The target is the single-stranded DNA-binding protein of Gordonia: MHEVYTTITGRVVSDPRIAQTNGHGEVLSFRVGCFSRRRDASGEWVDGQVLYLDVTCWRRVATASAGVIRRGSMILAHGQLFTSEYAAQDGSRRQKLELTATAIGLDLARQQSAPEPPPPDPQSVAERDPWDPDPNRTENTEGPAAGREQPAEAGEPVVHR

The starting design is a 63-residue minibinder: GLVRIEVRVRKGNRTRIMVFFIDRDVLSEDELREFFRAILDMMRDLSPESRRELEEIFRRLLQ

The binder's second strand pairs with the target's backbone from Thr102 to Leu108, while its first helix covers target Tyr5, Thr7, Leu76 and His78. Binder Asp23 and Asp25 form salt bridges with target Arg60. Every structure and binding verdict here comes from prediction, not measurement.

## Step 1: Positions 18 and 53

Binder Met18 touches target Leu106 and Asp107, and Glu53 meets target Pro157 near the like-charged Glu156. What happens with valine in place of Met18 and arginine in place of Glu53?

Predicted affinity rises, making this the current lead. The binder shifts, Val18 keeps the Asp107 contact, and Arg53 finds no steady partner. Relief of charge repulsion may contribute.

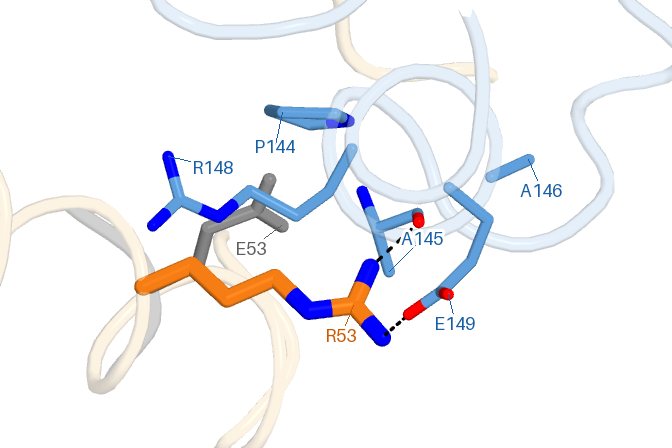
Arginine (orange) in place of Glu53 (gray), with target residues (blue) including Arg148 and Glu149. Here and below, any dashes link polar atoms that lie close in one sampled model; the description keeps to bonds found in a majority of the models.

## Step 2: Positions 3, 18 and 35

Binder Val3 grazes the target's tail, Val18 meets Asp107, and Phe35 nestles among target Thr7, Leu76, His78, Ala103 and Ile104. What about alanine in place of Val3, threonine in place of Val18 and tryptophan in place of Phe35?

Predicted affinity falls sharply, and no reliable pose emerges. Tryptophan may be too bulky, though its effect is not isolated.

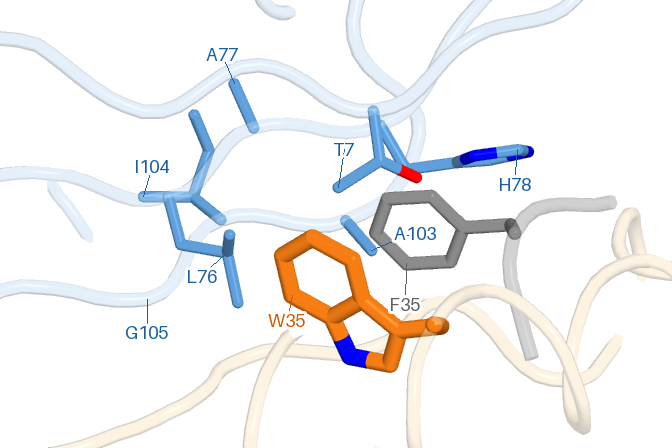
Tryptophan in place of Phe35, with target Leu76, His78 and Ala103.

## Step 3: Positions 13, 21 and 50

Binder Phe21 rests on target Ala64, while Asn13 and Ser50 lack steady partners. How do glycine in place of Asn13, valine in place of Phe21 and glutamine in place of Ser50 fare?

The calculation strongly disfavors them. Val21 touches target Val61 and Ala64, but the binder shifts and loses packing elsewhere. The aromatic ring may help seat the strand.

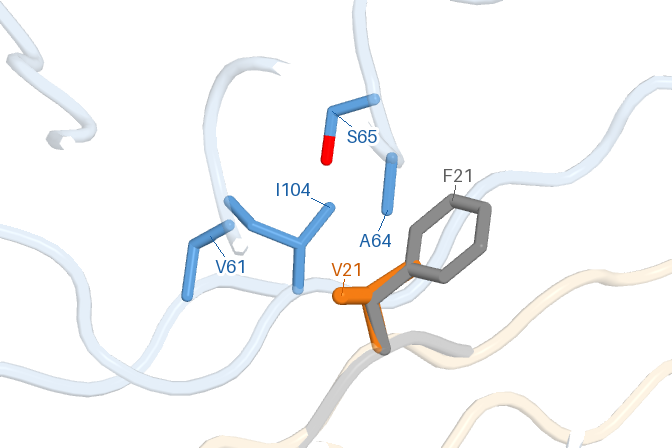
Valine in place of Phe21, with target Val61, Ala64 and Ile104.

## Step 4: Positions 6, 20 and 27

Binder Glu6 brushes the tail, Phe20 contacts target Leu76 and Gly105, and Leu27 contacts His78 and Thr102. What follows from aspartate in place of Glu6, methionine in place of Phe20 and asparagine in place of Leu27?

Predicted affinity holds about level, so the current lead stays. Met20 makes little contact, but Asn27 hydrogen-bonds to Thr102, perhaps compensating.

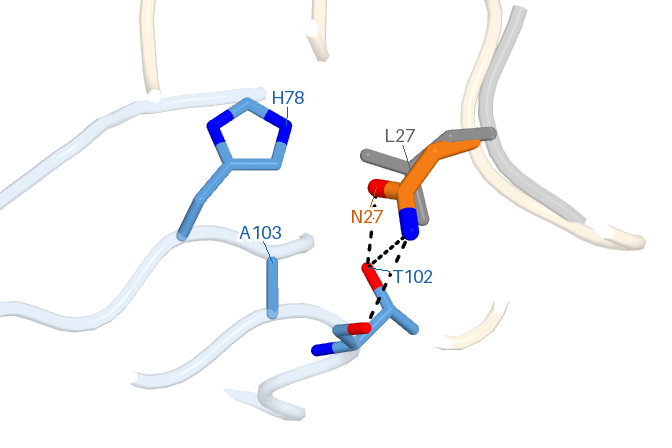
Asparagine in place of Leu27, with target His78, Thr102 and Ala103.

## Step 5: Positions 31 and 42

Binder Glu31 touches target Tyr5 and hydrogen-bonds to His78, while Met42 lies against Leu76 and Asp107. What comes of leucine in place of Glu31 and tyrosine in place of Met42?

The pair is expected to reduce affinity greatly. The binder cannot be placed reliably. Leucine's inability to make that hydrogen bond could matter, as could tyrosine's bulk.

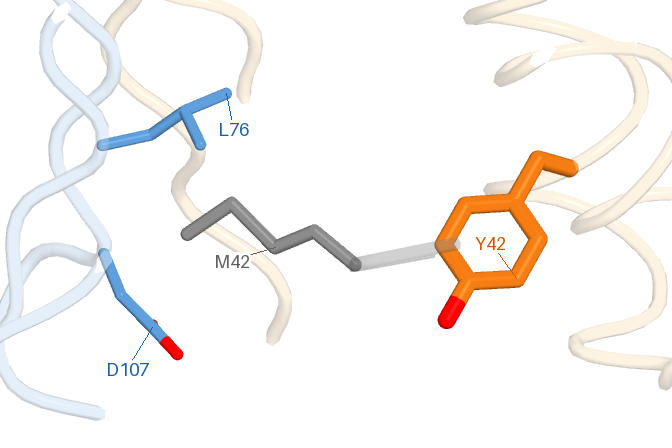
Tyrosine in place of Met42, with target Leu76 and Asp107.

## Step 6: Positions 13, 24 and 27

Binder Asn13 has no steady partner, Arg24 sits near target Arg161, and Leu27 touches His78 and Thr102. What about serine in place of Asn13, alanine in place of Arg24 and methionine in place of Leu27?

Predicted affinity increases, and all three changes join the current lead. Met27 keeps leucine's contacts and adds target Ala103, while Ala24 removes a like-charge pairing. Either could explain the gain.

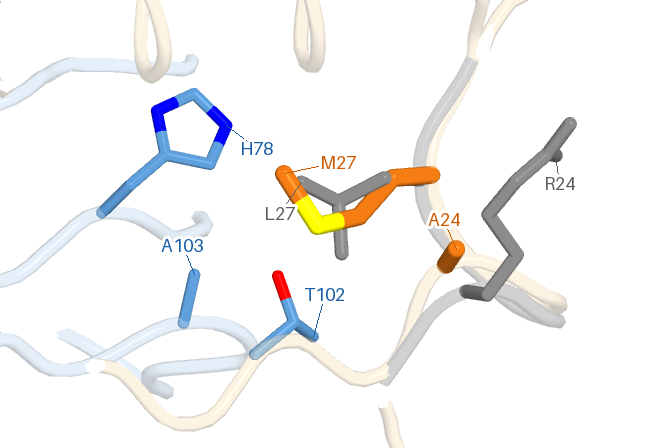
Methionine in place of Leu27 and alanine in place of Arg24, with target His78, Thr102 and Ala103.

## Step 7: Positions 13 and 20

Binder Ser13 makes no lasting contact, and Phe20 covers target Gly105. How do valine in place of Ser13 and histidine in place of Phe20 compare?

This variant is predicted to bind more weakly. His20 still covers Gly105, but both salt bridges to target Arg60 disappear. A polar ring may suit this spot less well.

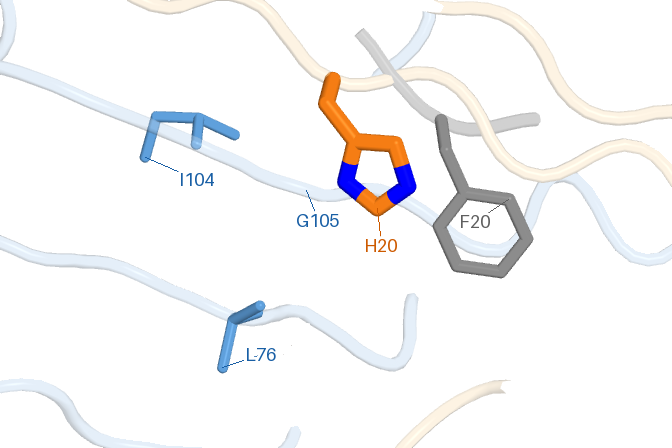
Histidine in place of Phe20, with target Leu76, Ile104 and Gly105.

## Step 8: Positions 4 and 35

Binder Arg4 grazes target Ala126, and Phe35 lies across the target's sheet. What happens with methionine in place of Arg4 and valine in place of Phe35?

The calculation shows no clear preference. Val35 keeps only His78 and Ala103, while Met4 bonds to the backbone of target His160, possibly offsetting the lost packing.

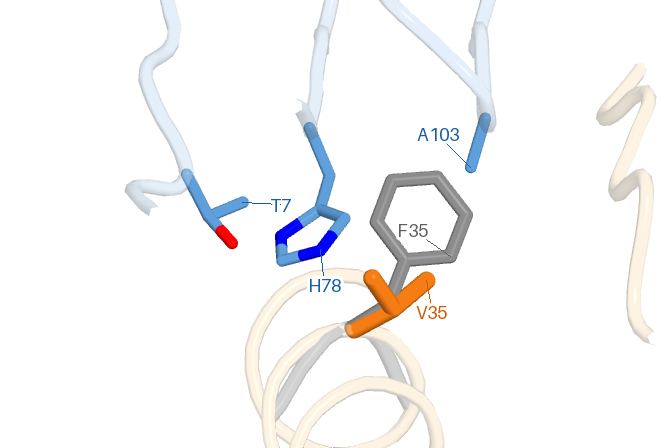
Valine in place of Phe35, with target Thr7, His78 and Ala103.

## Step 9: Positions 19, 34 and 49

Binder Val19 touches target Leu106 and Leu108, Glu34 hydrogen-bonds to Thr7, and Glu49 lacks a partner. What about leucine in place of Val19, threonine in place of Glu34 and aspartate in place of Glu49?

Predicted affinity barely moves. Leu19 preserves the backbone bond to Leu106, and Thr34 scarcely reaches Thr7, suggesting that glutamate's hydrogen bonds are dispensable.

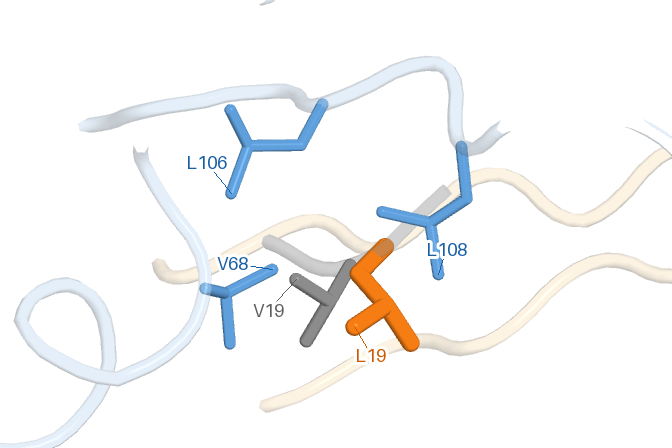
Leucine in place of Val19, with target Val68, Leu106 and Leu108.

## Step 10: Positions 27 and 34

Binder Met27 rests on target His78, Thr102 and Ala103, and Glu34 bonds to Thr7. What follows from glutamate in place of Met27 and aspartate in place of Glu34?

Predicted affinity decreases steeply. Glu27 hydrogen-bonds to Thr102 but loses methionine's packing, and Asp34 only grazes Thr7. Since losing the Thr7 bonds is tolerated in step 9, charge at 27 is the likelier cause.

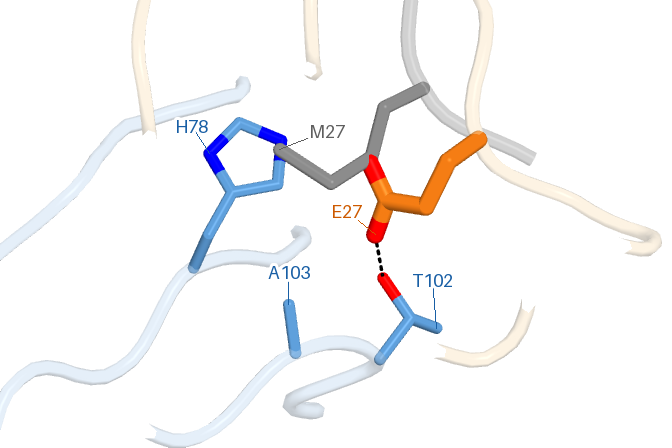
Glutamate in place of Met27, with target His78, Thr102 and Ala103.

## Step 11: Positions 14, 17 and 27

Binder Arg14 brushes target Arg110, Ile17 pairs with Leu108, and Met27 covers the Thr102 patch. How do alanine in place of Arg14, arginine in place of Ile17 and histidine in place of Met27 fare?

They are heavily disfavored by the calculation, which yields no trustworthy pose. Making two hydrophobic contact residues polar is a plausible reason.

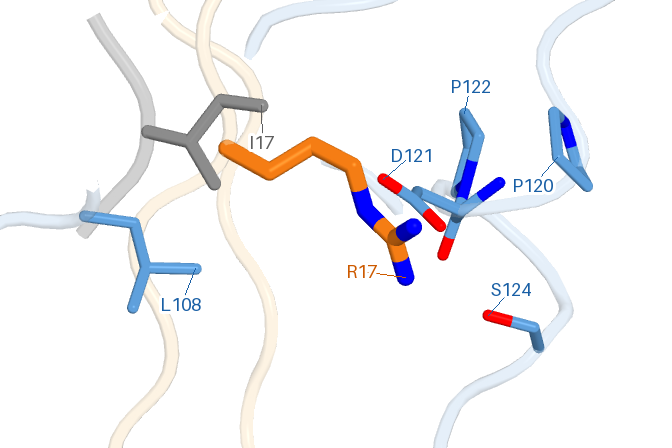
Arginine in place of Ile17, with target Leu108, Pro120 and Asp121.

## Step 12: Positions 35 and 53

Binder Phe35 sits against the target's sheet, and Arg53 now touches target Pro133. What comes of tyrosine in place of Phe35 and lysine in place of Arg53?

Predicted affinity is essentially unchanged. Tyr35 keeps most of the packing and hydrogen-bonds to the backbone of target Leu76 and Gly105, while Lys53 forms a salt bridge with Glu156. These bonds may only repay the cost of shedding water.

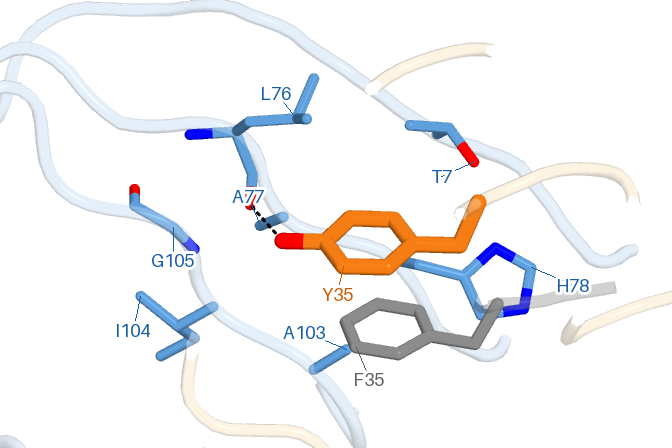
Tyrosine in place of Phe35, with target Leu76, His78 and Gly105.

## Step 13: Positions 49 and 60

The binder's own Arg60 leans on target Trp131, while Glu49 has no steady contact. What about glutamine in place of Glu49 and methionine in place of Arg60?

Modelled binding stays much the same. Met60 loses Trp131, so that contact probably contributes little.

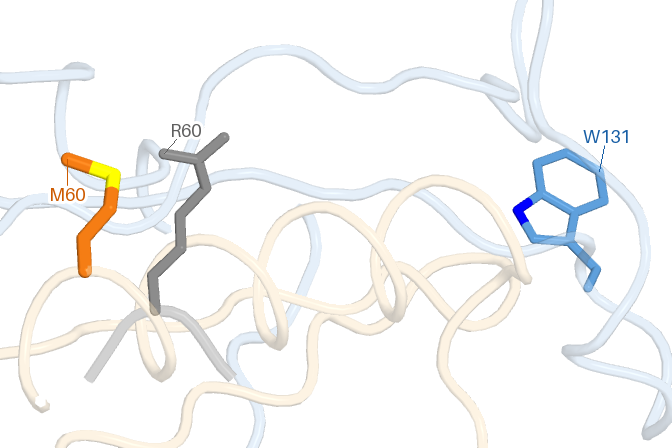
Methionine in place of binder Arg60, with target Trp131.

## Step 14: Positions 7 and 57

Neither Val7 nor Ile57 of the current lead steadily touches the target. What happens with alanine in place of Val7 and valine in place of Ile57?

Predicted affinity falls. Neither replacement contacts the target, so the cause looks indirect. Smaller side chains may loosen the binder's core.

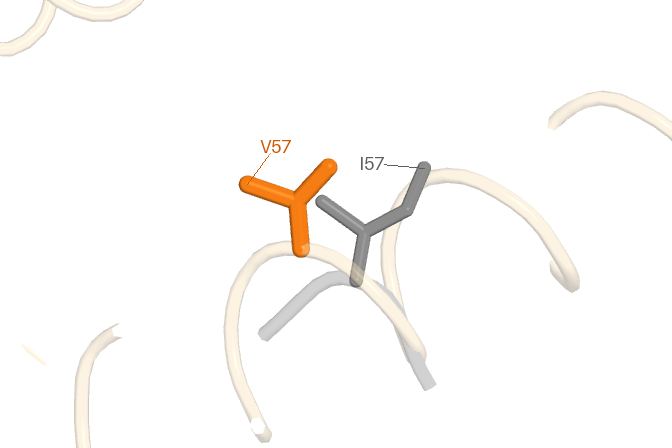
Valine in place of Ile57, with no target residue near enough to draw.

## Step 15: Positions 4 and 47

Binder Arg4 skims target Ala126, and Ser47 lacks a partner. How do methionine in place of Arg4 and arginine in place of Ser47 compare?

Expected affinity remains similar. Met4 reaches target His160, and Arg47 reaches Glu127 and Ala152, but contacts with this probably flexible tail seem worth little.

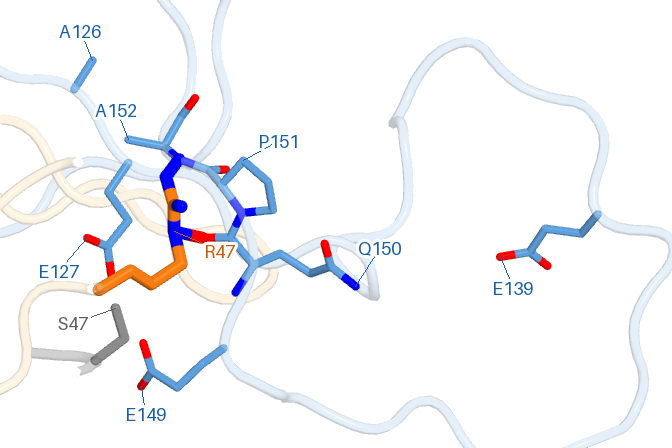
Arginine in place of Ser47, with target Glu127 and Ala152.

## Step 16: Positions 14 and 31

Binder Arg14 grazes target Arg110, and Glu31 engages Tyr5 and His78. What follows from histidine in place of Arg14 and glutamine in place of Glu31?

The calculation rates the two designs alike. Gln31 retains the packing and the His78 hydrogen bond, suggesting that a charge is unnecessary here.

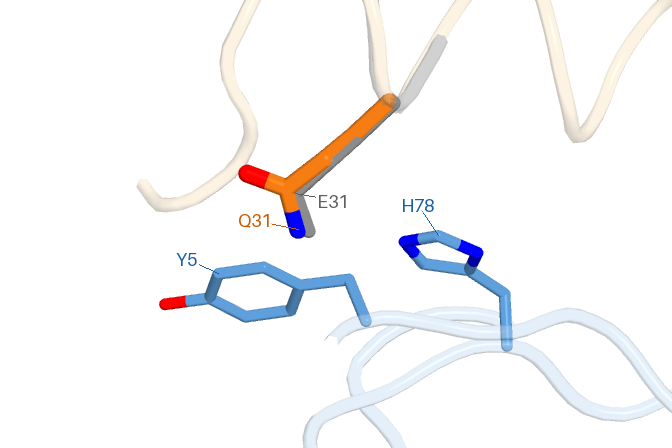
Glutamine in place of Glu31, with target Tyr5 and His78.

## Step 17: Positions 6 and 56

Binder Glu6 and Glu56 have no lasting target contacts. What about threonine in place of Glu6 and serine in place of Glu56?

Predicted affinity hardly changes. Thr6 merely brushes the tail and Ser56 finds no partner, consistent with peripheral roles.

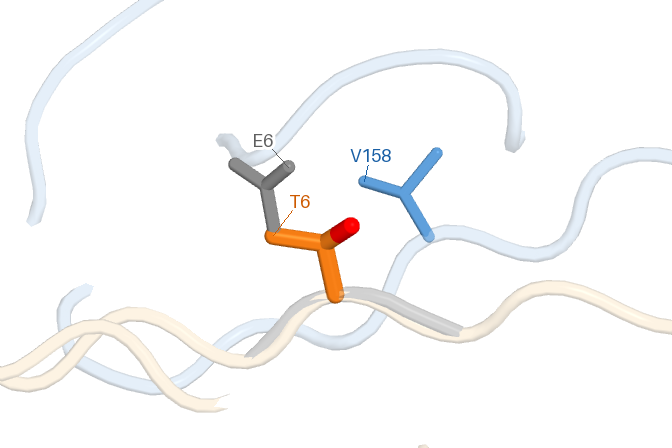
Threonine in place of Glu6, with target Val158.

## Step 18: Positions 7, 18 and 46

Binder Val18 touches target Asp107, while Val7 and Leu46 lack steady partners. What comes of isoleucine in place of Val7, methionine in place of Val18 and alanine in place of Leu46?

The changes are expected to reduce affinity. Ile7 gains target Pro157 and Met18 keeps Asp107, so the contacts do not explain the loss.

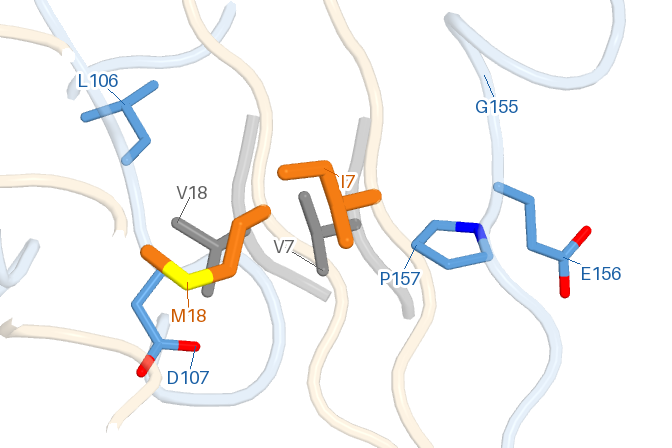
Isoleucine in place of Val7 and methionine in place of Val18, with target Asp107 and Pro157.

## What the target wants

The best design comes from step 6 and carries Ser13, Val18, Ala24, Met27 and Arg53. It is predicted to bind far more tightly than the start: GLVRIEVRVRKGSRTRIVVFFIDADVMSEDELREFFRAILDMMRDLSPESRRRLEEIFRRLLQ

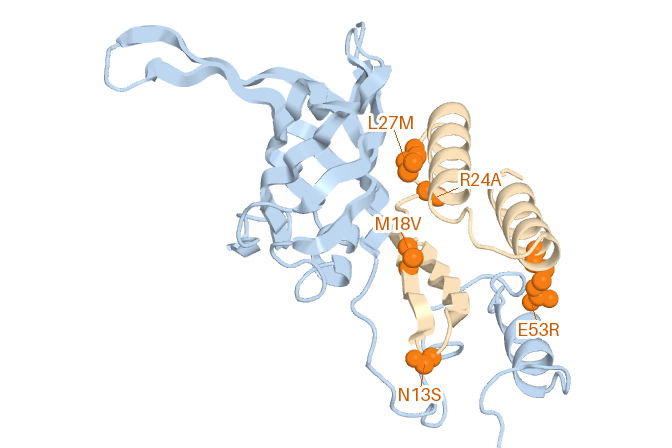
The final complex, with the target pale blue, the binder pale orange and changed side chains as orange spheres.

The predictions favor a hydrophobic binder strand from Ile17 to Ile22, paired with the target's backbone, with Phe21 against target Ala64. Over the neighboring sheet, they favor methionine at binder position 27, a hydrogen-bonding glutamate or glutamine at 31, and phenylalanine or tyrosine at 35, although valine is tolerated there in one combination. The best design also avoids the earlier like-charge pairings at 24 and 53, and keeps its aspartates beside target Arg60.

Because changes always come in groups, individual blame is uncertain. Still, the predictions argue against charge at 17 or 27, histidine at 20 or 27, a small residue at 21, leucine at 31, tryptophan at 35, tyrosine at 42, and trimming the binder's likely core. Extra contacts with the target's tail bring no clear predicted gain.